The starting design is a 69-residue minibinder that lays two helices against a helix and the following loop of its target, a dinitrogenase iron-molybdenum cofactor biosynthesis domain-containing protein from Methanocella. Every structure and outcome here is a model's prediction rather than an experimental finding.

Target sequence: MKIGVPIVAPNGMASEVNDHFGMSEYFAILDVEGDSVKGLEVIRDSPSLKEHKTPAQLLAEHGVEVVLAGGIGPHMIEELLDRGIKIFRGAAGTVEQAFEDYKAGMLSRAKSI

Starting design: HIRRFPLSPSMTQAELARAFAAIGRRIPASHMAALRRAYRAFRRERRRRPGEPLTLLYDPETGEFRVRP

Computed backbone of the complex, before any changes:
Amino acid sequence: MKIGVPIVAPNGMASEVNDHFGMSEYFAILDVEGDSVKGLEVIRDSPSLKEHKTPAQLLAEHGVEVVLAGGIGPHMIEELLDRGIKIFRGAAGTVEQAFEDYKAGMLSRAKSI
Amino acid sequence: HIRRFPLSPSMTQAELARAFAAIGRRIPASHMAALRRAYRAFRRERRRRPGEPLTLLYDPETGEFRVRP
């Protein structure tokens, strides 16, 4: 399973969650087996580097099935849900902290409006 | 009938998340949103008051949680 997390800057599992999903330049993609992270990839969402892709398109292309977000707007929620990507809100601190909170059920599932 | 959940200041973030998950398994599903809000508040208080014990208070009749220093 692949989990996407918007991050401020790459720093592995210690990367800080970016509270602005739609404005995030970087995303961490966690490769998760059971309860363990087996790998981490960082992707960059820079308009100067590629075609017009939304963050939702970019994450879907990388096989992301779950997003952990701090703040996220209703339009981005809709785009992710349309692609079958589950969204959990309330992520804060590091990527590691967000993943632990996700496993514990302490992040809130976002639903379409 | 307030329930008290004293939580050790030495818990790691992972241990704290698991402790809140255990509480969540013992409450009605309709009270989970309040528990998640209390979890976020608890983390903020722990950052403000490092090393100090904190207690989570729960009122089963109202579904309300409160963080007590």
């Amino acid at each position: 399973m692949k989990i996407g997390v918007p991050i401020v800057a790459p720093n592995g599992m210690a990367s800080e969650v970016n509270d602005h999903f739609g404005m995030s330049e970087y995303f961490a993609i966690l490769d998760v087996e059971g309860d363990s992270v087996k790998g981490l990839e960082v992707i960059r969402d820079s308009p100067s580097l590629k075609e017009h892709k939304t963050p939702a398109q970019l994450l879907a292309e990388h096989g992301v099935e779950v997003v952990l977000a701090g703040g996220i707007g209703p339009h981005m929620i809709e785009e992710l849900l349309d692609r079958g990507i589950k969204i959990f809100r309330g992520a804060a601190g590091t990527v590691e902290q967000a993943f632990e909170d996700y496993k514990a059920g302490m992040l809130s599932r976002a639903k379409s409006i | 009938h307030i329930r008290r959940f004293p939580l050790s200041p030495s818990m790691t973030q992972a241990e704290l998340a698991r402790a809140f998950a255990a509480i969540g398994r013992r409450i009605p599903a309709s009270h989970m949103a309040a528990l998640r809000r209390a979890y976020r508040a608890f983390r903020r208080e722990r950052r403000r008051r490092p090393g100090e014990p904190l207690t989570l208070l729960y009122d089963p009749e109202t579904g309300e949680f409160r963080v007590r220093p």

Along the binder's first helix, Gln13, Ala14, Phe20 and Ala21 rest against the target's Gln97, Glu100, Met106 and Ala104, respectively. From the second helix, Arg36 hydrogen bonds to the backbone of target Gly105 and lies across Met106 and Ser108. Binder Tyr39 hydrogen bonds to target Asp101 and leans on both it and Met106, while binder Arg43 forms a salt bridge with the same aspartate.

## Mutant 1: p.Leu35Val

Taken on its own, p.Leu35Val is predicted to disfavor binding. Leu35, on the binder's second helix, only grazes target Met106, whereas valine settles against it. That closer contact does not explain the loss. The starting design remains the running best.

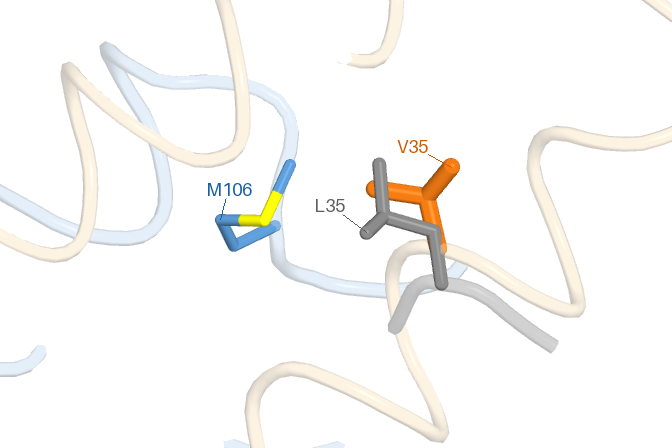
The p.Leu35Val site, with the old side chain in gray, the new one in orange and target Met106 in blue. Dashes in these pictures mark polar contacts in a single prediction; a bond that most other predictions lack is treated as absent in the text.

## Mutant 2: p.Arg36Tyr

Taken alone, the p.Arg36Tyr mutant is expected to bind far less tightly than the running best. Arginine's flexible stem lies along the target loop while its tip bonds to the Gly105 backbone. With tyrosine the binder cannot be placed reliably, perhaps because a rigid ring cannot follow the same path.

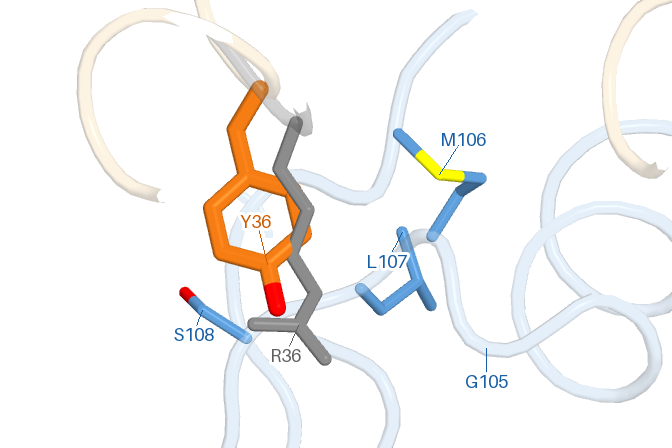
Substitution p.Arg36Tyr beside target Gly105, Met106, Leu107 and Ser108.

## Mutant 3: p.Arg36Leu

If p.Arg36Leu goes ahead, the running best is predicted to be the better binder by a wide margin. Again no dependable pose emerges. Leucine offers a greasy surface for target Met106, but its side chain cannot hydrogen bond to Gly105, suggesting that arginine supplies more than packing.

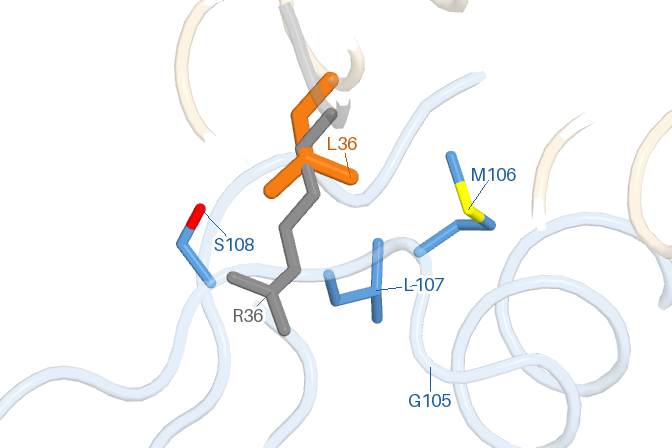
Substitution p.Arg36Leu against the target loop from Gly105 to Ser108.

## Mutant 4: p.Tyr39Lys

Mutant p.Tyr39Lys is modelled as a severely compromised binder, with no trustworthy placement on the target. Lysine could in principle pair with target Asp101, but charge seems a poor replacement for tyrosine, which hydrogen bonds to that aspartate while its ring covers Met106.

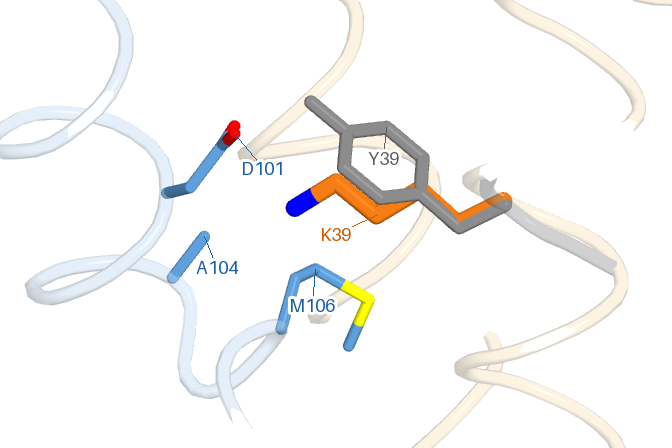
Mutant p.Tyr39Lys laid onto the earlier design's pose, with target Asp101, Ala104 and Met106.

## Mutant 5: p.Pro53Glu

With p.Pro53Glu, computed binding comes out about equal to that of the running best. Neither proline nor glutamate makes lasting contact with the target from this binder loop, which probably explains the indifference. Proline stays.

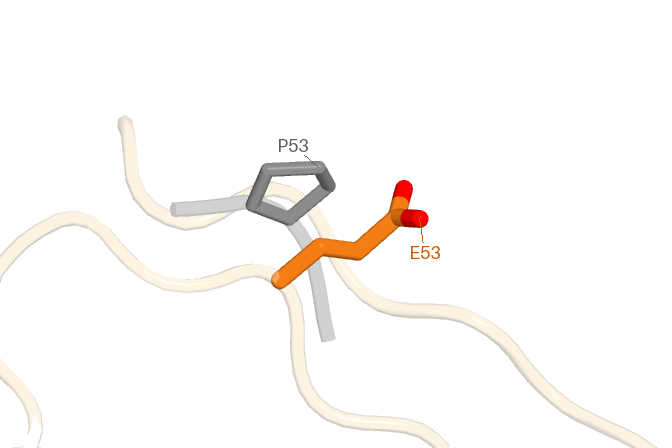
The p.Pro53Glu site, with no target residue close enough to draw.

## Mutant 6: p.Ala14Val

Taken on its own, p.Ala14Val appears binding-neutral in the prediction. Valine rests on target Glu100 as alanine does, while binder Arg36 loses touch with target Ser108. This spot on the first helix seems to accept a little more bulk without rewarding it, and alanine is retained.

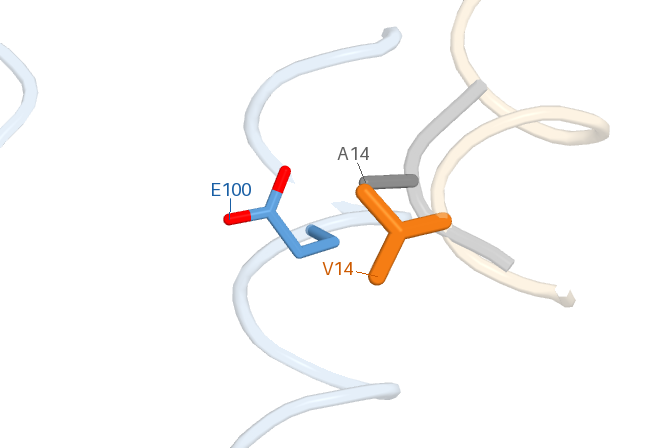
Substitution p.Ala14Val next to target Glu100.

## Mutant 7: p.Arg40Tyr

Taken alone, the p.Arg40Tyr mutant is expected to bind much less tightly than the running best. Arg40, on the binder's second helix, merely brushes target Ser108, yet tyrosine leaves the whole pose uncertain. So faint a contact hardly explains the drop, though a broad ring may fit poorly at this edge.

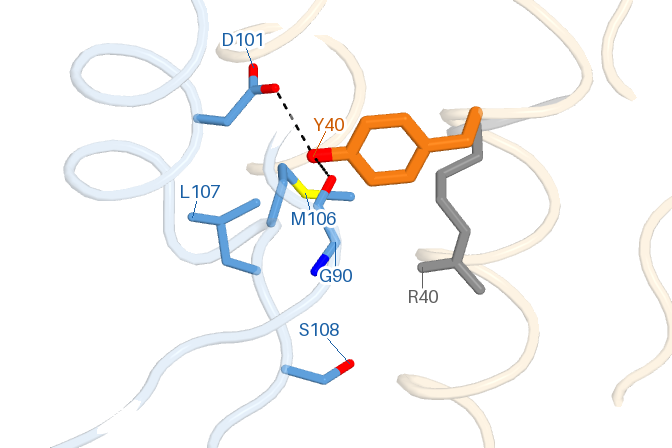
Substitution p.Arg40Tyr with target Gly90, Asp101, Met106, Leu107 and Ser108.

## Mutant 8: p.Gln13His

If p.Gln13His goes ahead, the running best is predicted to be far outperformed. Glutamine simply rests against target Gln97. Histidine keeps that contact and adds hydrogen bonds to the Gln97 backbone and to target Asp101.

Its compact ring, with a nitrogen on either side, seems well suited to bridging neighboring turns of the target helix. Both binder helices now engage Asp101, and this mutant becomes the running best.

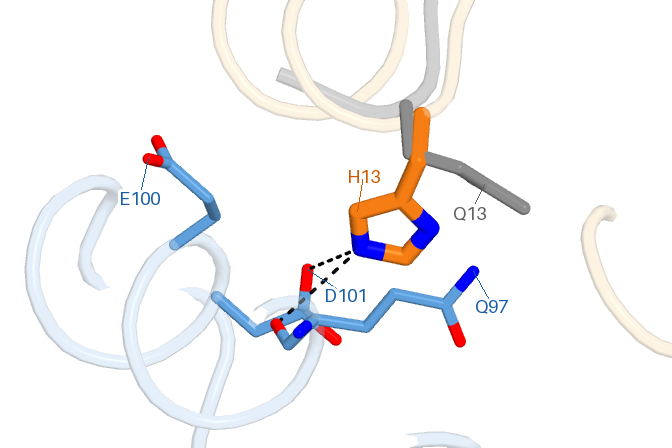
Substitution p.Gln13His facing target Gln97, Glu100 and Asp101.

## Mutant 9: p.Arg36Met

Mutant p.Arg36Met is modelled as a much poorer binder than the new running best. Methionine still lies against target Met106, but the Gly105 hydrogen bond and the Ser108 contact disappear. Binder His13 gains packing against target Asp101, apparently too little to compensate. A flexible chain without a polar tip seems to do only part of arginine's job.

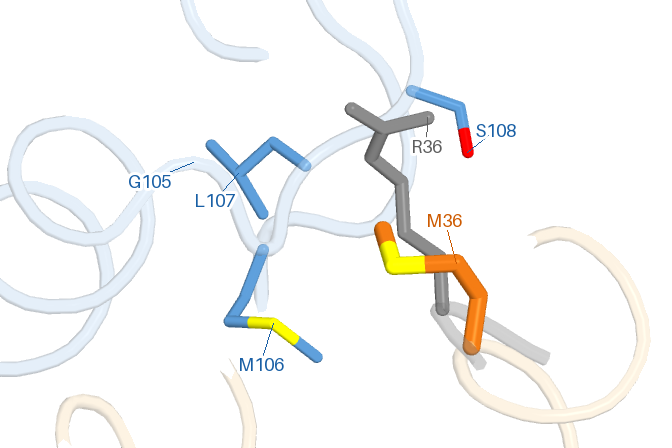
Substitution p.Arg36Met alongside target Gly105, Met106, Leu107 and Ser108.

## Mutant 10: p.Ala17Arg

With p.Ala17Arg, predicted binding comes out far weaker than for the running best. Ala17, on the binder's first helix, lightly touches target Glu100, Asp101 and Ala104. Those acids might look inviting for arginine, but the mutant finds no convincing pose. The gap between the helices is probably too narrow for it.

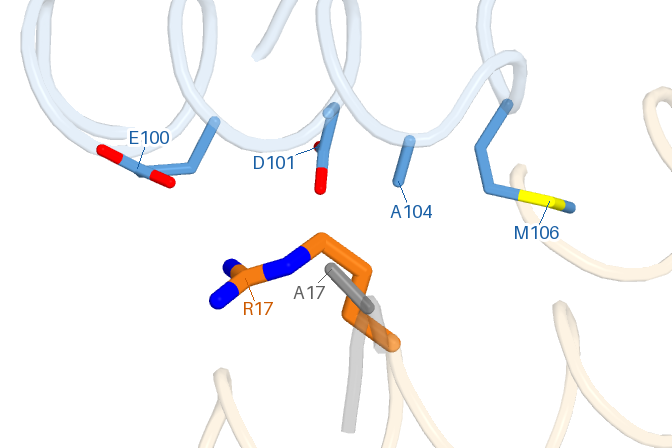
Substitution p.Ala17Arg among target Glu100, Asp101, Ala104 and Met106.

## Mutant 11: p.Ala21Glu

Taken on its own, p.Ala21Glu is predicted to strongly disfavor binding. The binder's alanine sits directly against target Ala104, and with glutamate the arrangement of the complex becomes uncertain. A larger, charged group likely crowds this close, nonpolar contact and is costly to shield from water.

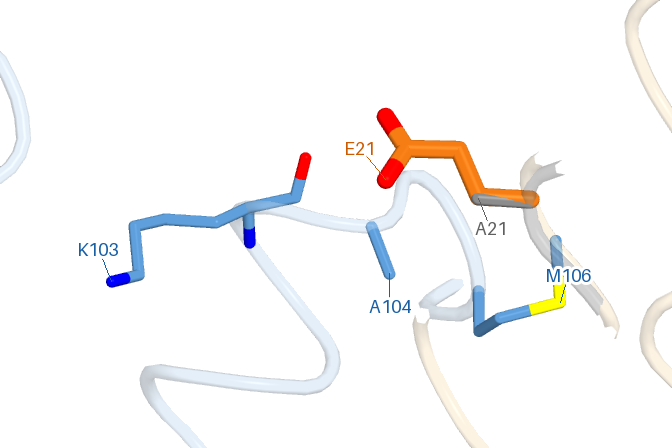
Mutant p.Ala21Glu laid onto the earlier design's pose, with target Lys103, Ala104 and Met106.

## Mutant 12: p.Ala21Gly

Taken alone, the p.Ala21Gly mutant is expected to bind more tightly than the running best. Glycine gives up alanine's packing against target Ala104 and only skims it and Met106. Elsewhere, though, binder Ala17 now settles against target Glu100, and binder Leu35 against target Met106.

Glycine usually costs a helix some stability, but removing a methyl group here may let the surrounding surfaces fit more closely. The substitution joins p.Gln13His in the running best.

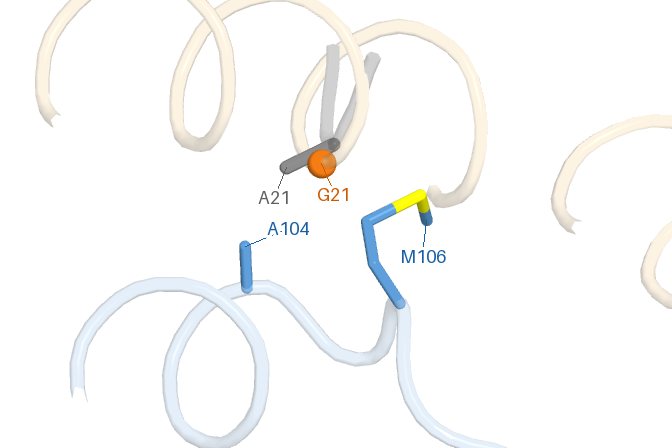
Substitution p.Ala21Gly opposite target Ala104 and Met106.

## Mutant 13: p.Ala14Leu

If p.Ala14Leu goes ahead, the running best is predicted to remain the better binder. Leucine keeps alanine's contact with target Glu100, but binder Ala17 loses its own. Valine is tolerated here in the starting design, so leucine may exceed the available room, or the fit may now be less forgiving.

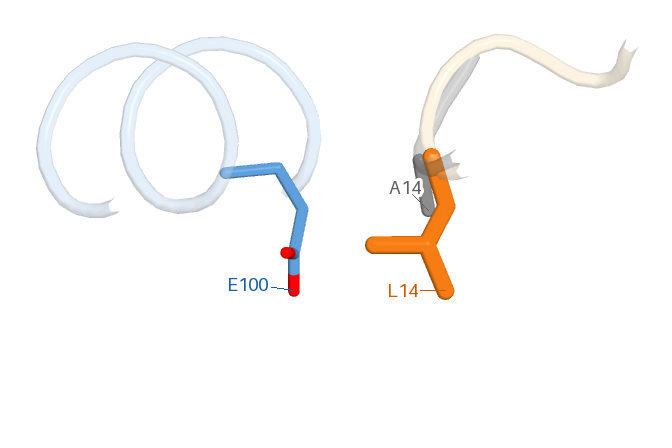
Substitution p.Ala14Leu next to target Glu100.

## Mutant 14: p.His13Leu

Mutant p.His13Leu is modelled as a greatly weakened binder with no reliable pose. Leucine is roughly histidine's size, but its side chain cannot hydrogen bond to target Gln97 or Asp101. This supports the idea that histidine's advantage comes from its polar ring.

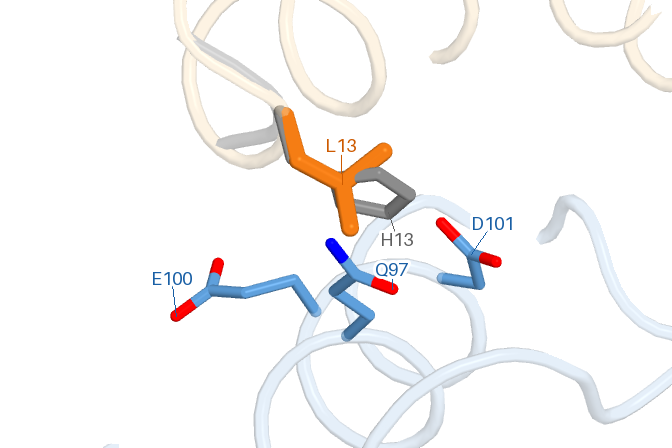
Mutant p.His13Leu laid onto the earlier design's pose, with target Gln97, Glu100 and Asp101.

## Mutant 15: p.Tyr39Arg

With p.Tyr39Arg, computed binding comes out far weaker than for the running best. Tyrosine's hold on target Asp101 and Met106 is gone, and the binder adopts a different pose in which the new arginine has no consistent target partner. As with lysine, a flexible cation seems unable to stand in for the ring and its hydroxyl.

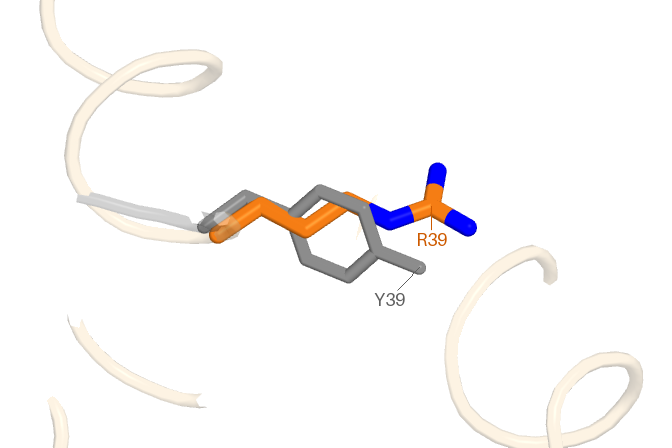
The p.Tyr39Arg site, with the old binder laid onto the new pose and no target residue near enough to draw.

## Mutant 16: p.Arg40Lys

Taken on its own, p.Arg40Lys is predicted to be binding-neutral. In the running best, binder Arg40 has no persistent target contact, and lysine just grazes target Gly90. Given the earlier tyrosine result, this edge may prefer a flexible, positively charged side chain. Arginine stays.

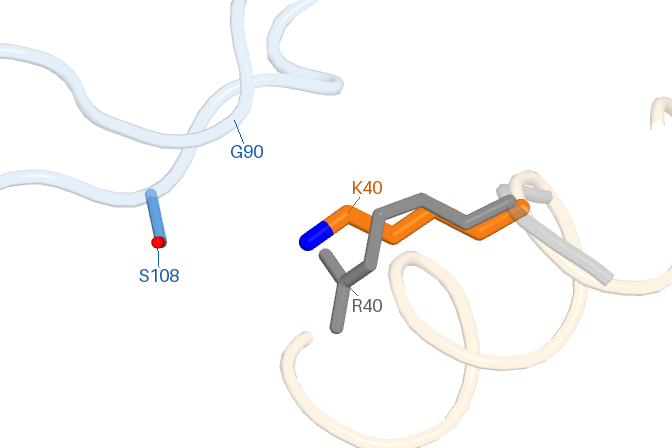
Substitution p.Arg40Lys near target Gly90 and Ser108.

## Mutant 17: p.Phe5Tyr

Taken alone, the p.Phe5Tyr mutant is expected to bind about as tightly as the running best. Neither ring engages the target steadily from the binder's first strand, so the added hydroxyl presumably has little to offer. It is not carried forward.

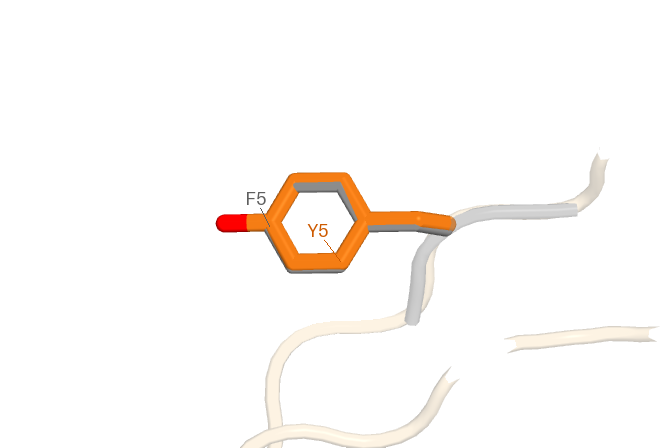
The p.Phe5Tyr site, with no target residue within drawing range.

## Mutant 18: p.Arg36Thr

If p.Arg36Thr goes ahead, the running best is predicted to keep its lead as a binder. Threonine touches target Met106 but loses Gly105 and Ser108, probably because it is too short to span the loop. Binder Ala17 also gives up its packing against target Glu100.

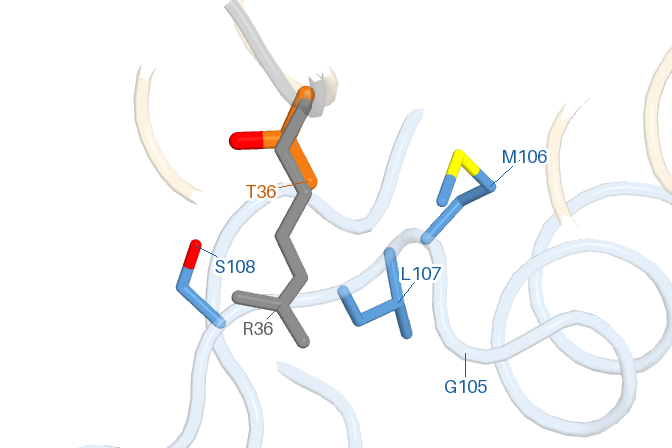
Substitution p.Arg36Thr beside the target loop from Gly105 to Ser108.

## Mutant 19: p.Arg36Lys

Mutant p.Arg36Lys is modelled as a weaker binder than the running best. Lysine keeps the charge and the contact with target Met106, but trades Gly105 and Ser108 for packing and a backbone hydrogen bond at target Leu107. Binder Ala17 and Leu35 no longer nestle against target Glu100 and Met106. Gripping the loop at a different point may seat the binder less snugly.

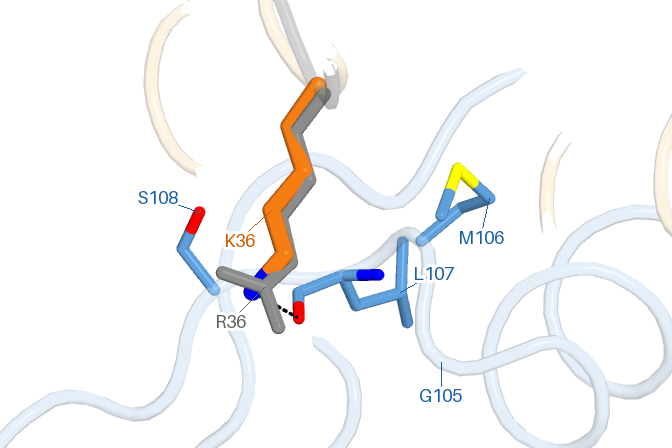
Substitution p.Arg36Lys with target Gly105, Met106, Leu107 and Ser108.

## What this target wants

The best design overall carries p.Gln13His and p.Ala21Gly. It is predicted to bind far better than the starting design, and its interface is modelled with confidence.

Final design: HIRRFPLSPSMTHAELARAFGAIGRRIPASHMAALRRAYRAFRRERRRRPGEPLTLLYDPETGEFRVRP

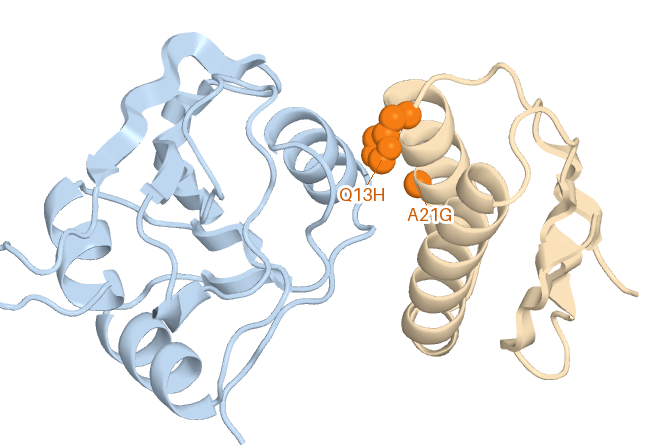
The final complex, with the target in pale blue, the binder in pale orange and the p.Gln13His and p.Ala21Gly changes as orange spheres.

The predictions favor a binder that surrounds target Asp101 with polar partners and covers target Met106 with nonpolar surface. Binder His13, Tyr39 and Arg43 do the first job, and Phe20, Leu35, Arg36 and Tyr39 do the second. Phe20 and Arg43 are never varied, so their importance is inferred from contacts alone.

At binder position 13, the favored residue is histidine, which links target Asp101 to the Gln97 backbone. Position 39 does best with tyrosine, combining a ring with a hydrogen bond, and position 36 with arginine, which reaches the target's Gly105 backbone. Every replacement tried for Arg36 lowers predicted binding. Threonine and lysine cost less than the others, although they are tested in a later design.

Where the first helix passes close to the target, the predictions favor small residues: alanine or possibly valine at binder position 14, alanine at 17 and glycine at 21. They argue against long or charged side chains at these sites, lysine or arginine at 39, leucine at 13, valine at 35 and tyrosine at 40. The substitutions at positions 5 and 53, away from the interface, make little difference. On this acidic patch, close fit and well-placed hydrogen bonds are predicted to serve a binder better than added positive charge.